The binder covers a mostly helical surface of translation initiation factor SUI1 from Nitratifractor, where charged and polar side chains surround a hydrophobic patch. The binder is a nanobody of 123 residues, and numbering runs sequentially along each chain instead of following an antibody scheme. All structures and binding effects here are computed, not measured.

Target sequence: MFEIGAKIDAGWSSDNKQKKKSKSSEDALPPEKHTLKIRLEKRRGKWVTLCSPFRLPREEKSRLLSSLKKELGCGGTFKEETLELQGKRSEELRQALKQRGFSKTN

Starting nanobody: QVQLVESGGGLVQAGGSLRLSCAASGRTYSINLMAWFRQAPGKEREFVAAVTSLGNTNYADSVKGRFTISRDNAKNTVFLQMNSLKPEDTAVYYCAAELYGLLSSAEEDYAYWGQGTQVTVSS

Predicted starting complex, target first:
């Protein structure tokens, strides 16, 4: 059975079964509509830079993560709506996000 | 998913001009990086030009001054204005895109590709 998103041009709801797809295109925001908080955590003696909340589909999170890791030369992952990068990278991440249209950060 | 469809290719005499278009669908807001590549028969695909949603551009040396890349962010459409065309510009021209990429001339940095449009420049 084909998975559906909300139909924009019609009030189609007959097949709208509640699915745990919090990352569907209906929940996505354009980069400039995100309000992101960047913070640091120390885990087992190592710094991690965290950024949340992202409202993007899974594929777009993957593309964003790949692009950021390449630019910043570090490891990282997405956990749910939170981006995690190795190291103390608050300002580097802020600038990299601005270059990609995420202009609203703390 | 993003789908790219090129148009505007054709046959033109040397010294002429063509304008290529590429429309991206499947996304409601801007794609950060869009580019043109080309592949002539028997050759590797090569970078032509790229543009970001902020308007930053990069060009291959072989096309600087003759080709202009531009885009319409609202329509996720990229254009290539090709002037002073030469027979060596004959190739299949491919539109490429990357959602969150920054300027790059490397084809491995582009996740989405069109099917290509043929440009033939006769002498």
């Amino acid at each position: 059975m084909f998975e559906i998103g909300a139909k924009i041009d019609a009030g189609w709801s007959s097949d709208n079964k509640q699915k745990k797809k919090s990352k569907s295109s209906e929940d996505a925001l354009p980069p400039e509509k995100h309000t992101l908080k960047i913070r640091l955590e120390k885990r087992r003696g190592k710094w991690v830079t965290l950024c949340s909340p992202f409202r993007l589909p899974r594929e777009e999170k993957s593309r964003l993560l790949s692009s950021l890791k390449k630019e910043l030369g570090c490891g990282g992952t997405f956990k749910e709506e939170t981006l995690e990068l190795q190291g103390k990278r608050s300002e580097e991440l802020r600038q990299a996000l601005k270059q990609r249209g995420f202009s609203k950060t703390n | 998913q993003v789908q790219l469809v090129e148009s505007g290719g054709g046959l033109v005499q040397a010294g002429g001009s063509l304008r290529l278009s590429c429309a991206a669908s499947g996304r409601t807001y801007s794609i950060n990086l869009m580019a043109w590549f080309r592949q002539a028969p028997g050759k590797e695909r090569e970078f032509v030009a790229a543009v970001t949603s902020l308007g930053n551009t990069n060009y291959a040396d072989s096309v600087k001054g003759r080709f202009t890349i531009s885009r319409d962010n609202a329509k996720n459409t990229v254009f290539l204005q090709m002037n002073s065309l030469k027979p060596e510009d004959t190739a299949v021209y491919y539109c490429a895109a990357e959602l969150y990429g920054l300027l790059s001339s490397a084809e491995e940095d582009y996740a989405y590709w069109g099917q290509g449009t043929q440009v033939t420049v006769s002498s």

At the start, the binder's CDR3 loop sets Y100 against target L64 and F102, among others, while its E98 and D109 form salt bridges with target R63 and K70. In CDR1, R27 pairs with target E60, and Y29 rests on target L29, P30 and P31. Each step changes the reference, meaning the best binder so far.

## Step 1: E98 and G101 in CDR3

Do E98G and G101L make the binder stickier to the target? No, it is predicted to be far less sticky. Glycine cannot keep the salt bridge from binder E98 to target R63, and leucine adds bulk where binder G101 only grazes target S67. The variant has no reliable placement, so neither change can be singled out. The starting design remains the reference.

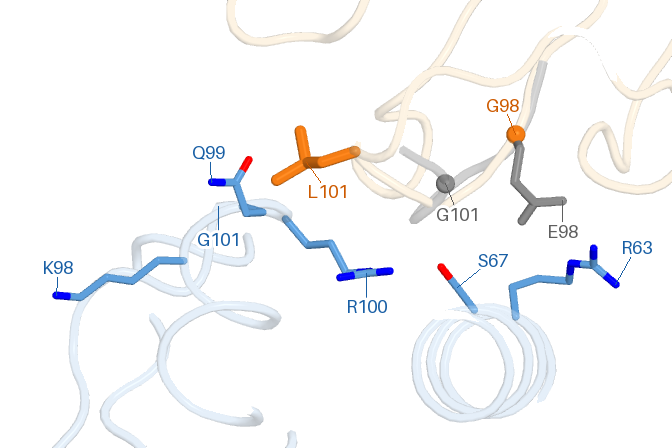
E98G and G101L laid onto the earlier pose near target R63, S67 and R100, with old side chains gray, new ones orange and target residues blue. Each close-up shows one of several predicted models, with close polar atoms joined by dashes; only those that persist from model to model count as bonds in the text.

## Step 2: Y29 in CDR1, L102 in CDR3

Would Y29F and L102N be expected to raise or lower binding? Raise it, most likely. Binder F29 gives up tyrosine's hydrogen bond to target E60 and lies against target A28, L29 and P30. Binder N102 trades leucine's packing on target Q99 and R100 for a hydrogen bond to target E71. Binder N32 and N56 also gain hydrogen bonds to target Q99. These polar contacts may explain the gain, though the two changes share the credit. Both enter the reference.

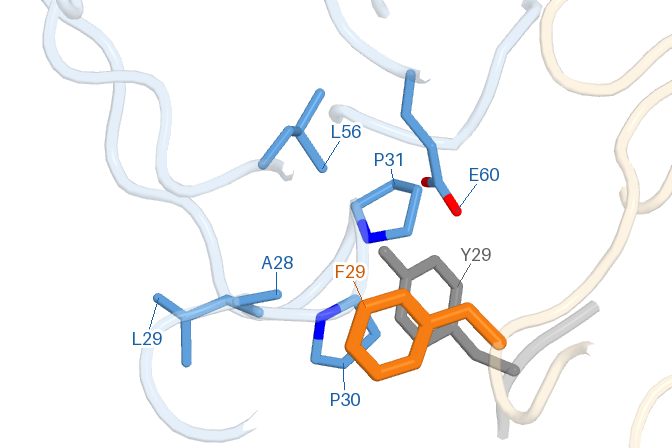
Y29F beside target A28, L29, P30 and E60.

## Step 3: R27 in CDR1

If you order the R27G variant, should you expect better or worse binding? Worse; predicted binding drops. The salt bridge to target E60 disappears, and glycine makes no lasting contact. Glycine also removes bulk and can loosen a loop, so the lost charge need not be the cause. The reference keeps R27.

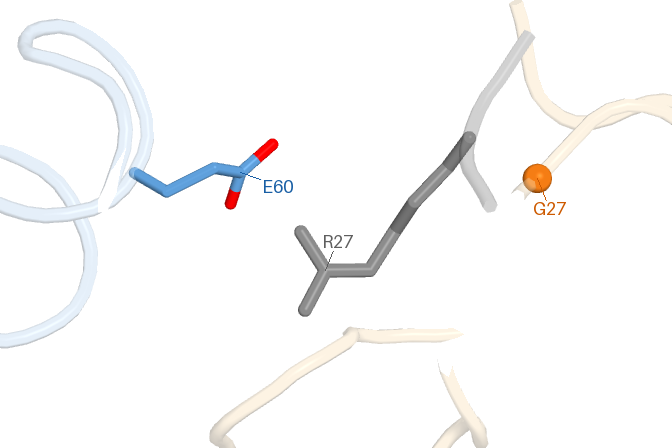
R27G beside target E60.

## Step 4: A111 in CDR3

Does A111I make this a better binder? No, it is predicted to be about the same. Alanine only brushes target R63, whereas the larger isoleucine packs against it. The added contact brings no evident benefit, and the change is not kept.

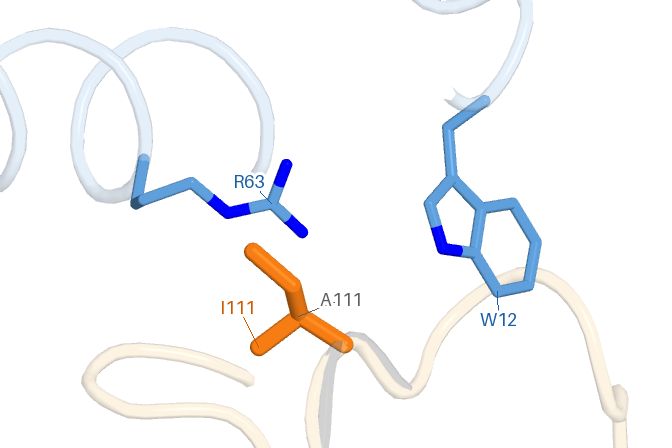
A111I near target W12 and R63, with the old binder laid onto the new pose.

## Step 5: G101 and D109 in CDR3

Following G101S and D109W, how does the binder compare with the reference? It is predicted to bind far worse. The salt bridge from binder D109 to target K70 is lost, and the binder sits differently. Its W109 lies on target G75, G76, T77 and Q86, while position 101 goes from grazing target S67 and R100 to grazing target S62, L65, S66 and K69. The lost charge pair may have helped orient the loop. Neither change is kept.

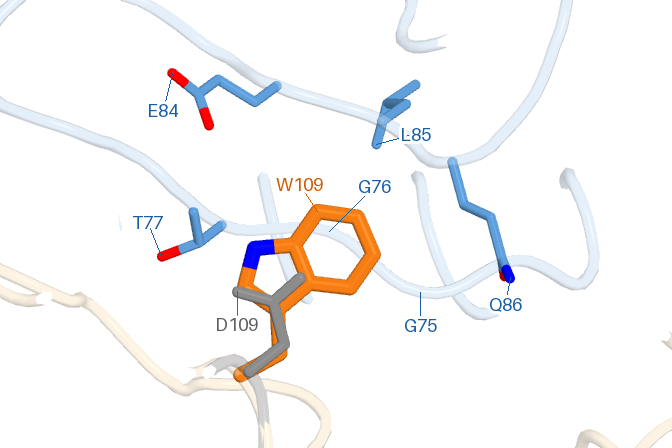
D109W near target G75, G76, T77 and Q86, with the old binder laid onto the new pose.

## Step 6: N102 and E108 in CDR3

Do N102D and E108D make the binder stickier? No, it is modelled as less sticky. Binder D102 packs against target Q99, but puts a negative charge near target E71, where asparagine makes a hydrogen bond. Binder D108 loses only a faint contact with target K70, so repulsion at 102 seems the likelier cause. The reference stands.

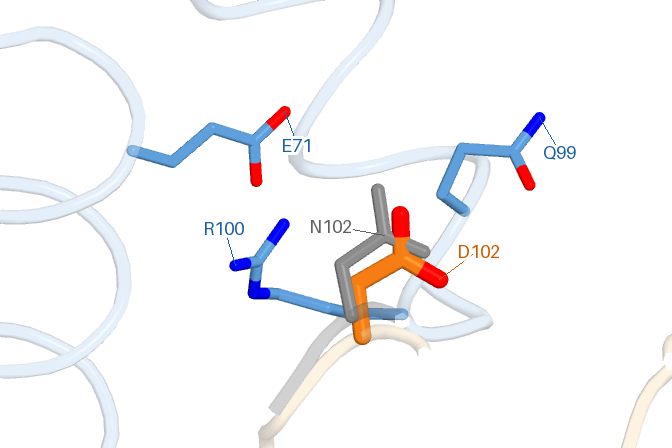
N102D beside target E71, Q99 and R100.

## Step 7: L54 in CDR2, N102 and A111 in CDR3

Would L54W, N102S and A111E be expected to raise or lower binding? Lower it, most likely by a lot. In the reference, binder L54 rests on target Q99, binder N102 bonds to target E71, and binder A111 skims target R63. No dependable pose emerges for the variant, so contacts cannot tell whether the larger ring, shorter polar group or added charge is responsible. All three are dropped.

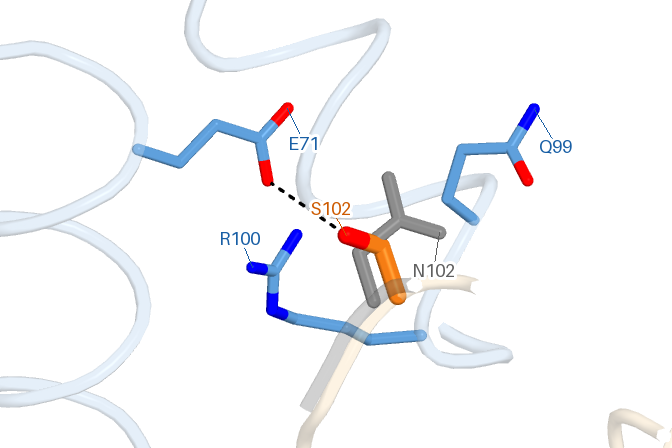
N102S with target E71, Q99 and R100.

## Step 8: F29 in CDR1, N102 in CDR3

Should someone ordering the F29Y and N102P variant expect better or worse binding? Much worse, by prediction. Binder Y29 regains its hydrogen bond to target E60 but leaves target A28. Proline packs against target R100 and has no side-chain donor for target E71; it may also distort the loop. Binder L54 loses its contact with target Q99 as well. The reference is unchanged.

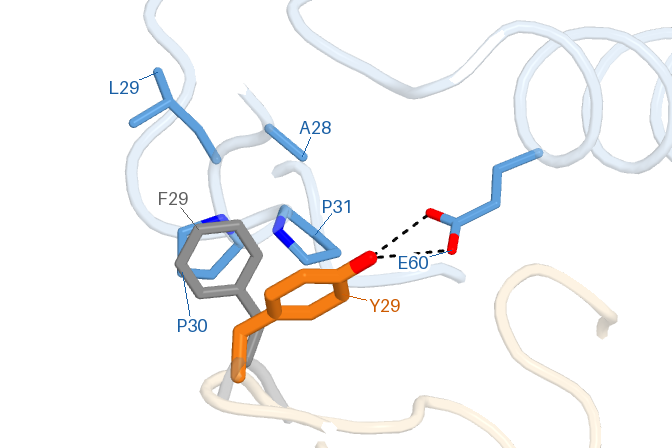
F29Y near target A28, L29, P30 and E60, with the old binder laid onto the new pose.

## Step 9: R27 in CDR1, E98 in CDR3

Do R27D and E98K make a better binder? No, a far worse one is predicted. Each reverses the binder's charge in a salt bridge, at 27 with target E60 and at 98 with target R63. Repulsion is plausible, but there is no trustworthy pose to confirm it. Neither change carries forward.

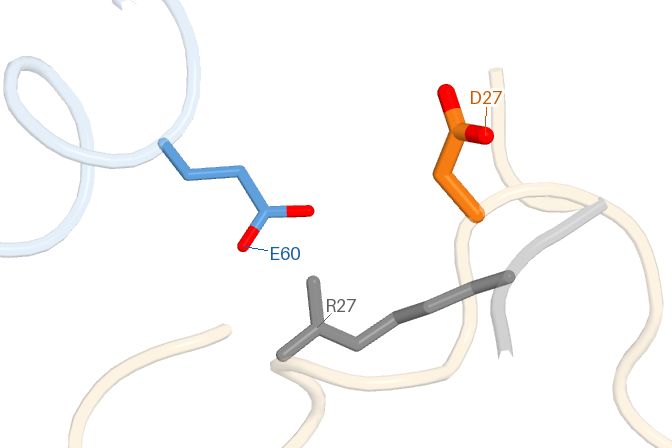
R27D laid onto the earlier pose beside target E60.

## Step 10: N56 in CDR2, E98 and N102 in CDR3

After N56D, E98Q and N102D, how does binding compare with the reference? It is computed to be far weaker. The binder's asparagines hydrogen-bond to target Q99 and E71 respectively, and aspartate lacks their donor group. Glutamine at 98 lacks the charge that pairs with target R63. The variant cannot be placed with confidence, leaving each change's share unknown. The reference stays.

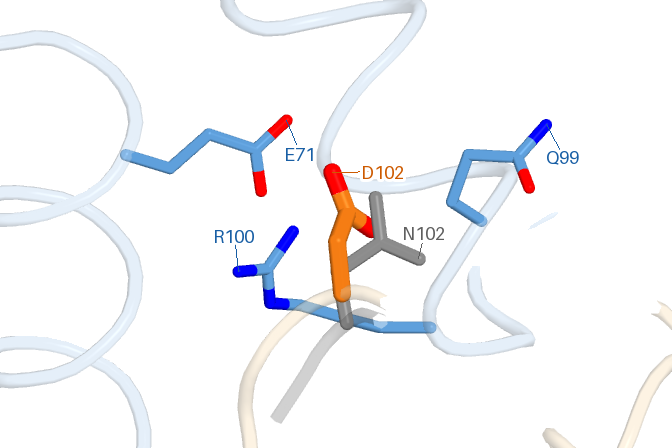
N102D laid onto the earlier pose near target E71, Q99 and R100.

## Step 11: R27 in CDR1, Y100 and D109 in CDR3

Do R27F, Y100F and D109N make the binder stickier? No, far less sticky in the prediction. Binder F27 loses the salt bridge to target E60, and binder N109 holds target K70 by only a hydrogen bond. Binder F100 keeps its hydrophobic and backbone contacts but loses the hydrogen bond to target E60, which binder F29 now touches. Removing two charge pairs together may be the main cost. None of the changes is kept.

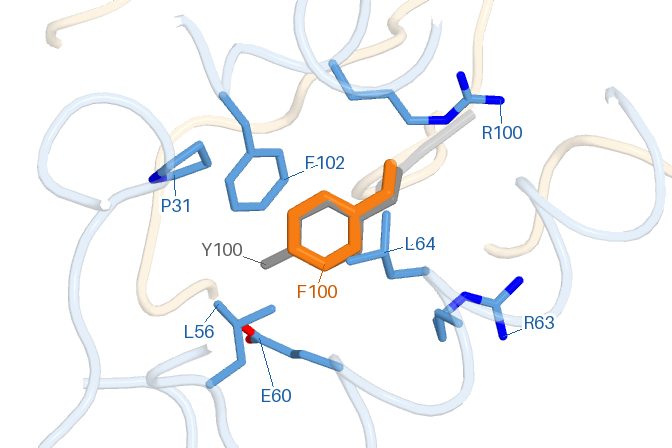
Y100F among target L56, E60, L64 and F102.

## Step 12: F29 and N32 in CDR1

Would F29M and N32Q be expected to raise or lower binding? Lower it sharply, most likely. Where phenylalanine covers target A28, L29 and P30, methionine reaches only P30. The longer binder Q32 still touches target R100 but loses the bond to the backbone of target Q99.

The pose shifts, bringing binder Q1 to target E59 and binder R27 and S30 against target E60. This apparently fails to offset the losses, which include hydrogen bonds from binder N56 to target Q99 and binder Y100 to target R100. The reference holds.

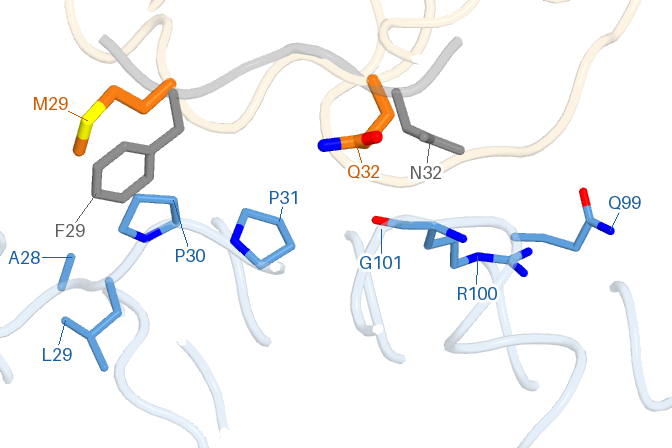
F29M and N32Q with target A28, L29, P30, Q99 and R100.

## Step 13: Y100 in CDR3

If you order the Y100L variant, should you expect better or worse binding? Better; predicted binding improves. Leucine keeps the packing against target L56, L64 and F102 and the backbone hydrogen bond to target R100, while giving up those to target E60 and S67. Binder E98 and A111 now pack against target R63. A compact aliphatic side chain may suit this hydrophobic patch and let the loop settle closer. Y100L joins the reference.

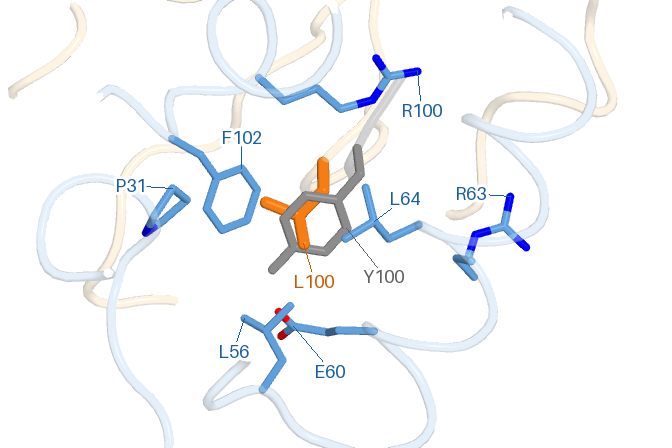
Y100L among target L56, E60, L64 and F102.

## Step 14: R27 in CDR1, D109 in CDR3

Do R27H and D109K make a better binder? No, a much worse one is predicted. The salt bridges to target E60 and K70 both vanish. Binder H27 has no stable partner, and binder K109, perhaps repelled by target K70, merely brushes target R63. In the shifted pose, binder L100 and N102 gain packing, but binder F29, L54 and E98 lose packing on target L29, Q99 and R63 respectively. Both changes are dropped.

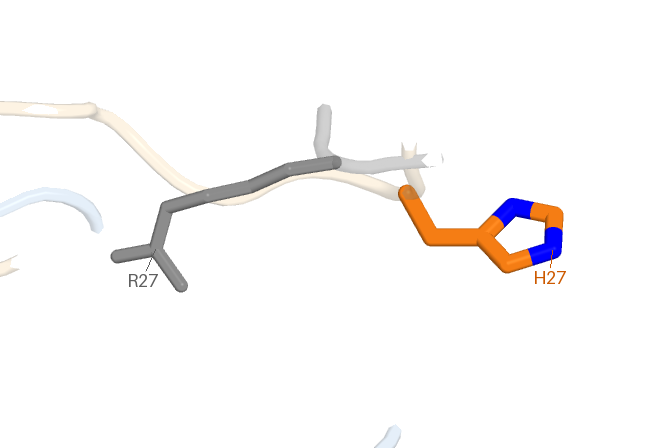
R27H, with the old binder laid onto the new pose.

## Step 15: N102 and A106 in CDR3

Following N102D and A106V, how does the binder compare with the reference? It is expected to bind far worse. Binder D102 lies against target Q99 and R100, but again replaces a hydrogen bond to target E71 with like charges. Binder V106 loses alanine's slight contact with target K70. The resemblance to step 6 suggests repulsion without isolating it. The reference stands.

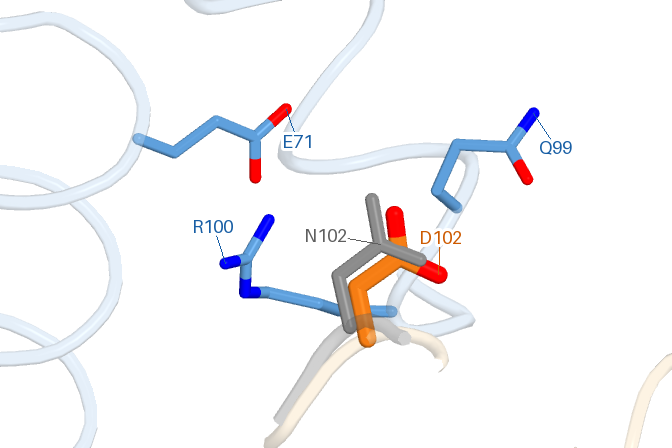
N102D near target E71, Q99 and R100.

## Step 16: E98 and N102 in CDR3

Do E98D and N102L make the binder stickier? No, it is predicted to be far less sticky. Aspartate keeps the charge at 98 but may be too short to engage target R63, and leucine cannot hydrogen-bond to target E71. With no reliable pose, both explanations remain inferences. Neither change is kept.

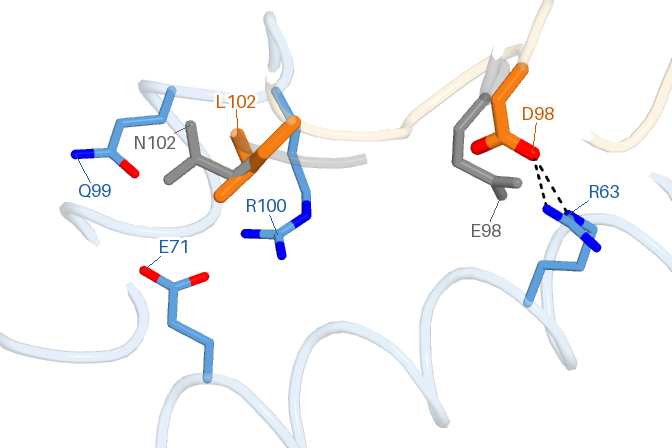
E98D and N102L with target R63, E71, Q99 and R100.

## Step 17: F29 in CDR1, Y110 in CDR3

Would F29R and Y110T be expected to raise or lower binding? Lower it greatly, most likely. A flexible, charged side chain replaces the ring lying on target A28, L29 and P30. Binder Y110 hardly meets target R63, though it might support its own loop. The variant finds no convincing placement, so the cause stays open. The reference is unchanged.

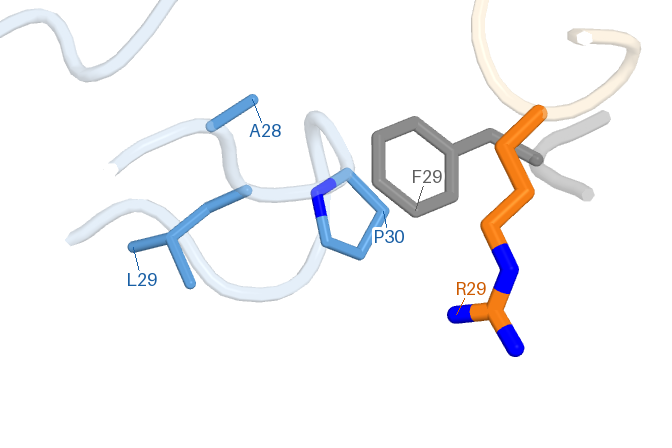
F29R laid onto the earlier pose beside target A28, L29 and P30.

## Step 18: R27 and S30 in CDR1, E108 in CDR3

Should someone ordering the R27Y, S30V and E108D variant expect better or worse binding? Better; modelled binding improves. Yet the salt bridges from binder R27 to target E60 and binder E108 to target K70 are both lost. Binder Y27 just grazes target E60, binder D108 just grazes target R63, and position 30 has no lasting contact before or after. The contacts do not explain the gain. All three changes enter the reference.

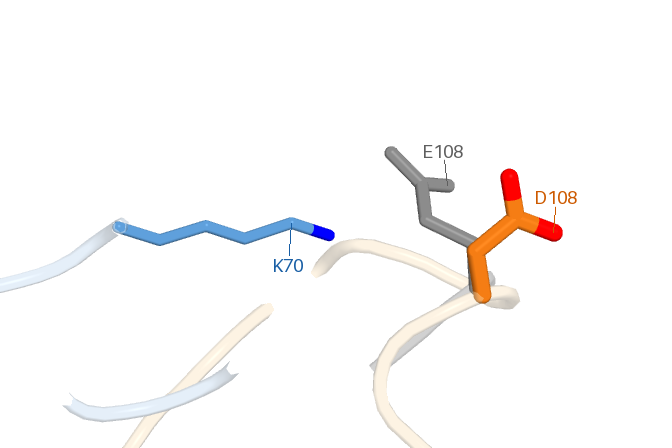
E108D beside target K70.

## What this target wants from a binder

The best design comes from step 18 and is predicted to bind far better than the start, with a confidently modelled interface. It carries R27Y, Y29F, S30V, Y100L, L102N and E108D.

Final nanobody: QVQLVESGGGLVQAGGSLRLSCAASGYTFVINLMAWFRQAPGKEREFVAAVTSLGNTNYADSVKGRFTISRDNAKNTVFLQMNSLKPEDTAVYYCAAELLGNLSSAEDDYAYWGQGTQVTVSS

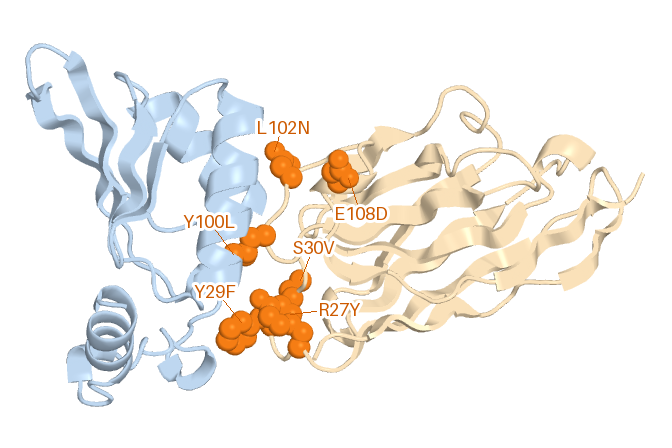
The whole final complex, with the target pale blue, the binder pale orange and side chains that differ from the start as orange spheres.

The predictions favor a compact hydrophobic side chain at binder position 100, where leucine sits against target P31, L56, L64 and F102. This is the only gain traced to a single change. Around it, they favor glutamate at 98 for target R63, aspartate at 109 for target K70, and a neutral donor, asparagine, at 102 for target E71. They also favor phenylalanine at 29, covering target A28 to P30, and keeping binder N32, L54 and N56 around target Q99.

Binder position 27 can do without its salt bridge in the final design, although glycine there fares worse than arginine, and isoleucine at 111 adds no evident benefit. The predictions disfavor variants that replace the acids at 98 or 109, put an acid or proline at 102, or trade the ring at 29 for a flexible chain, though each of these is seen only alongside other changes.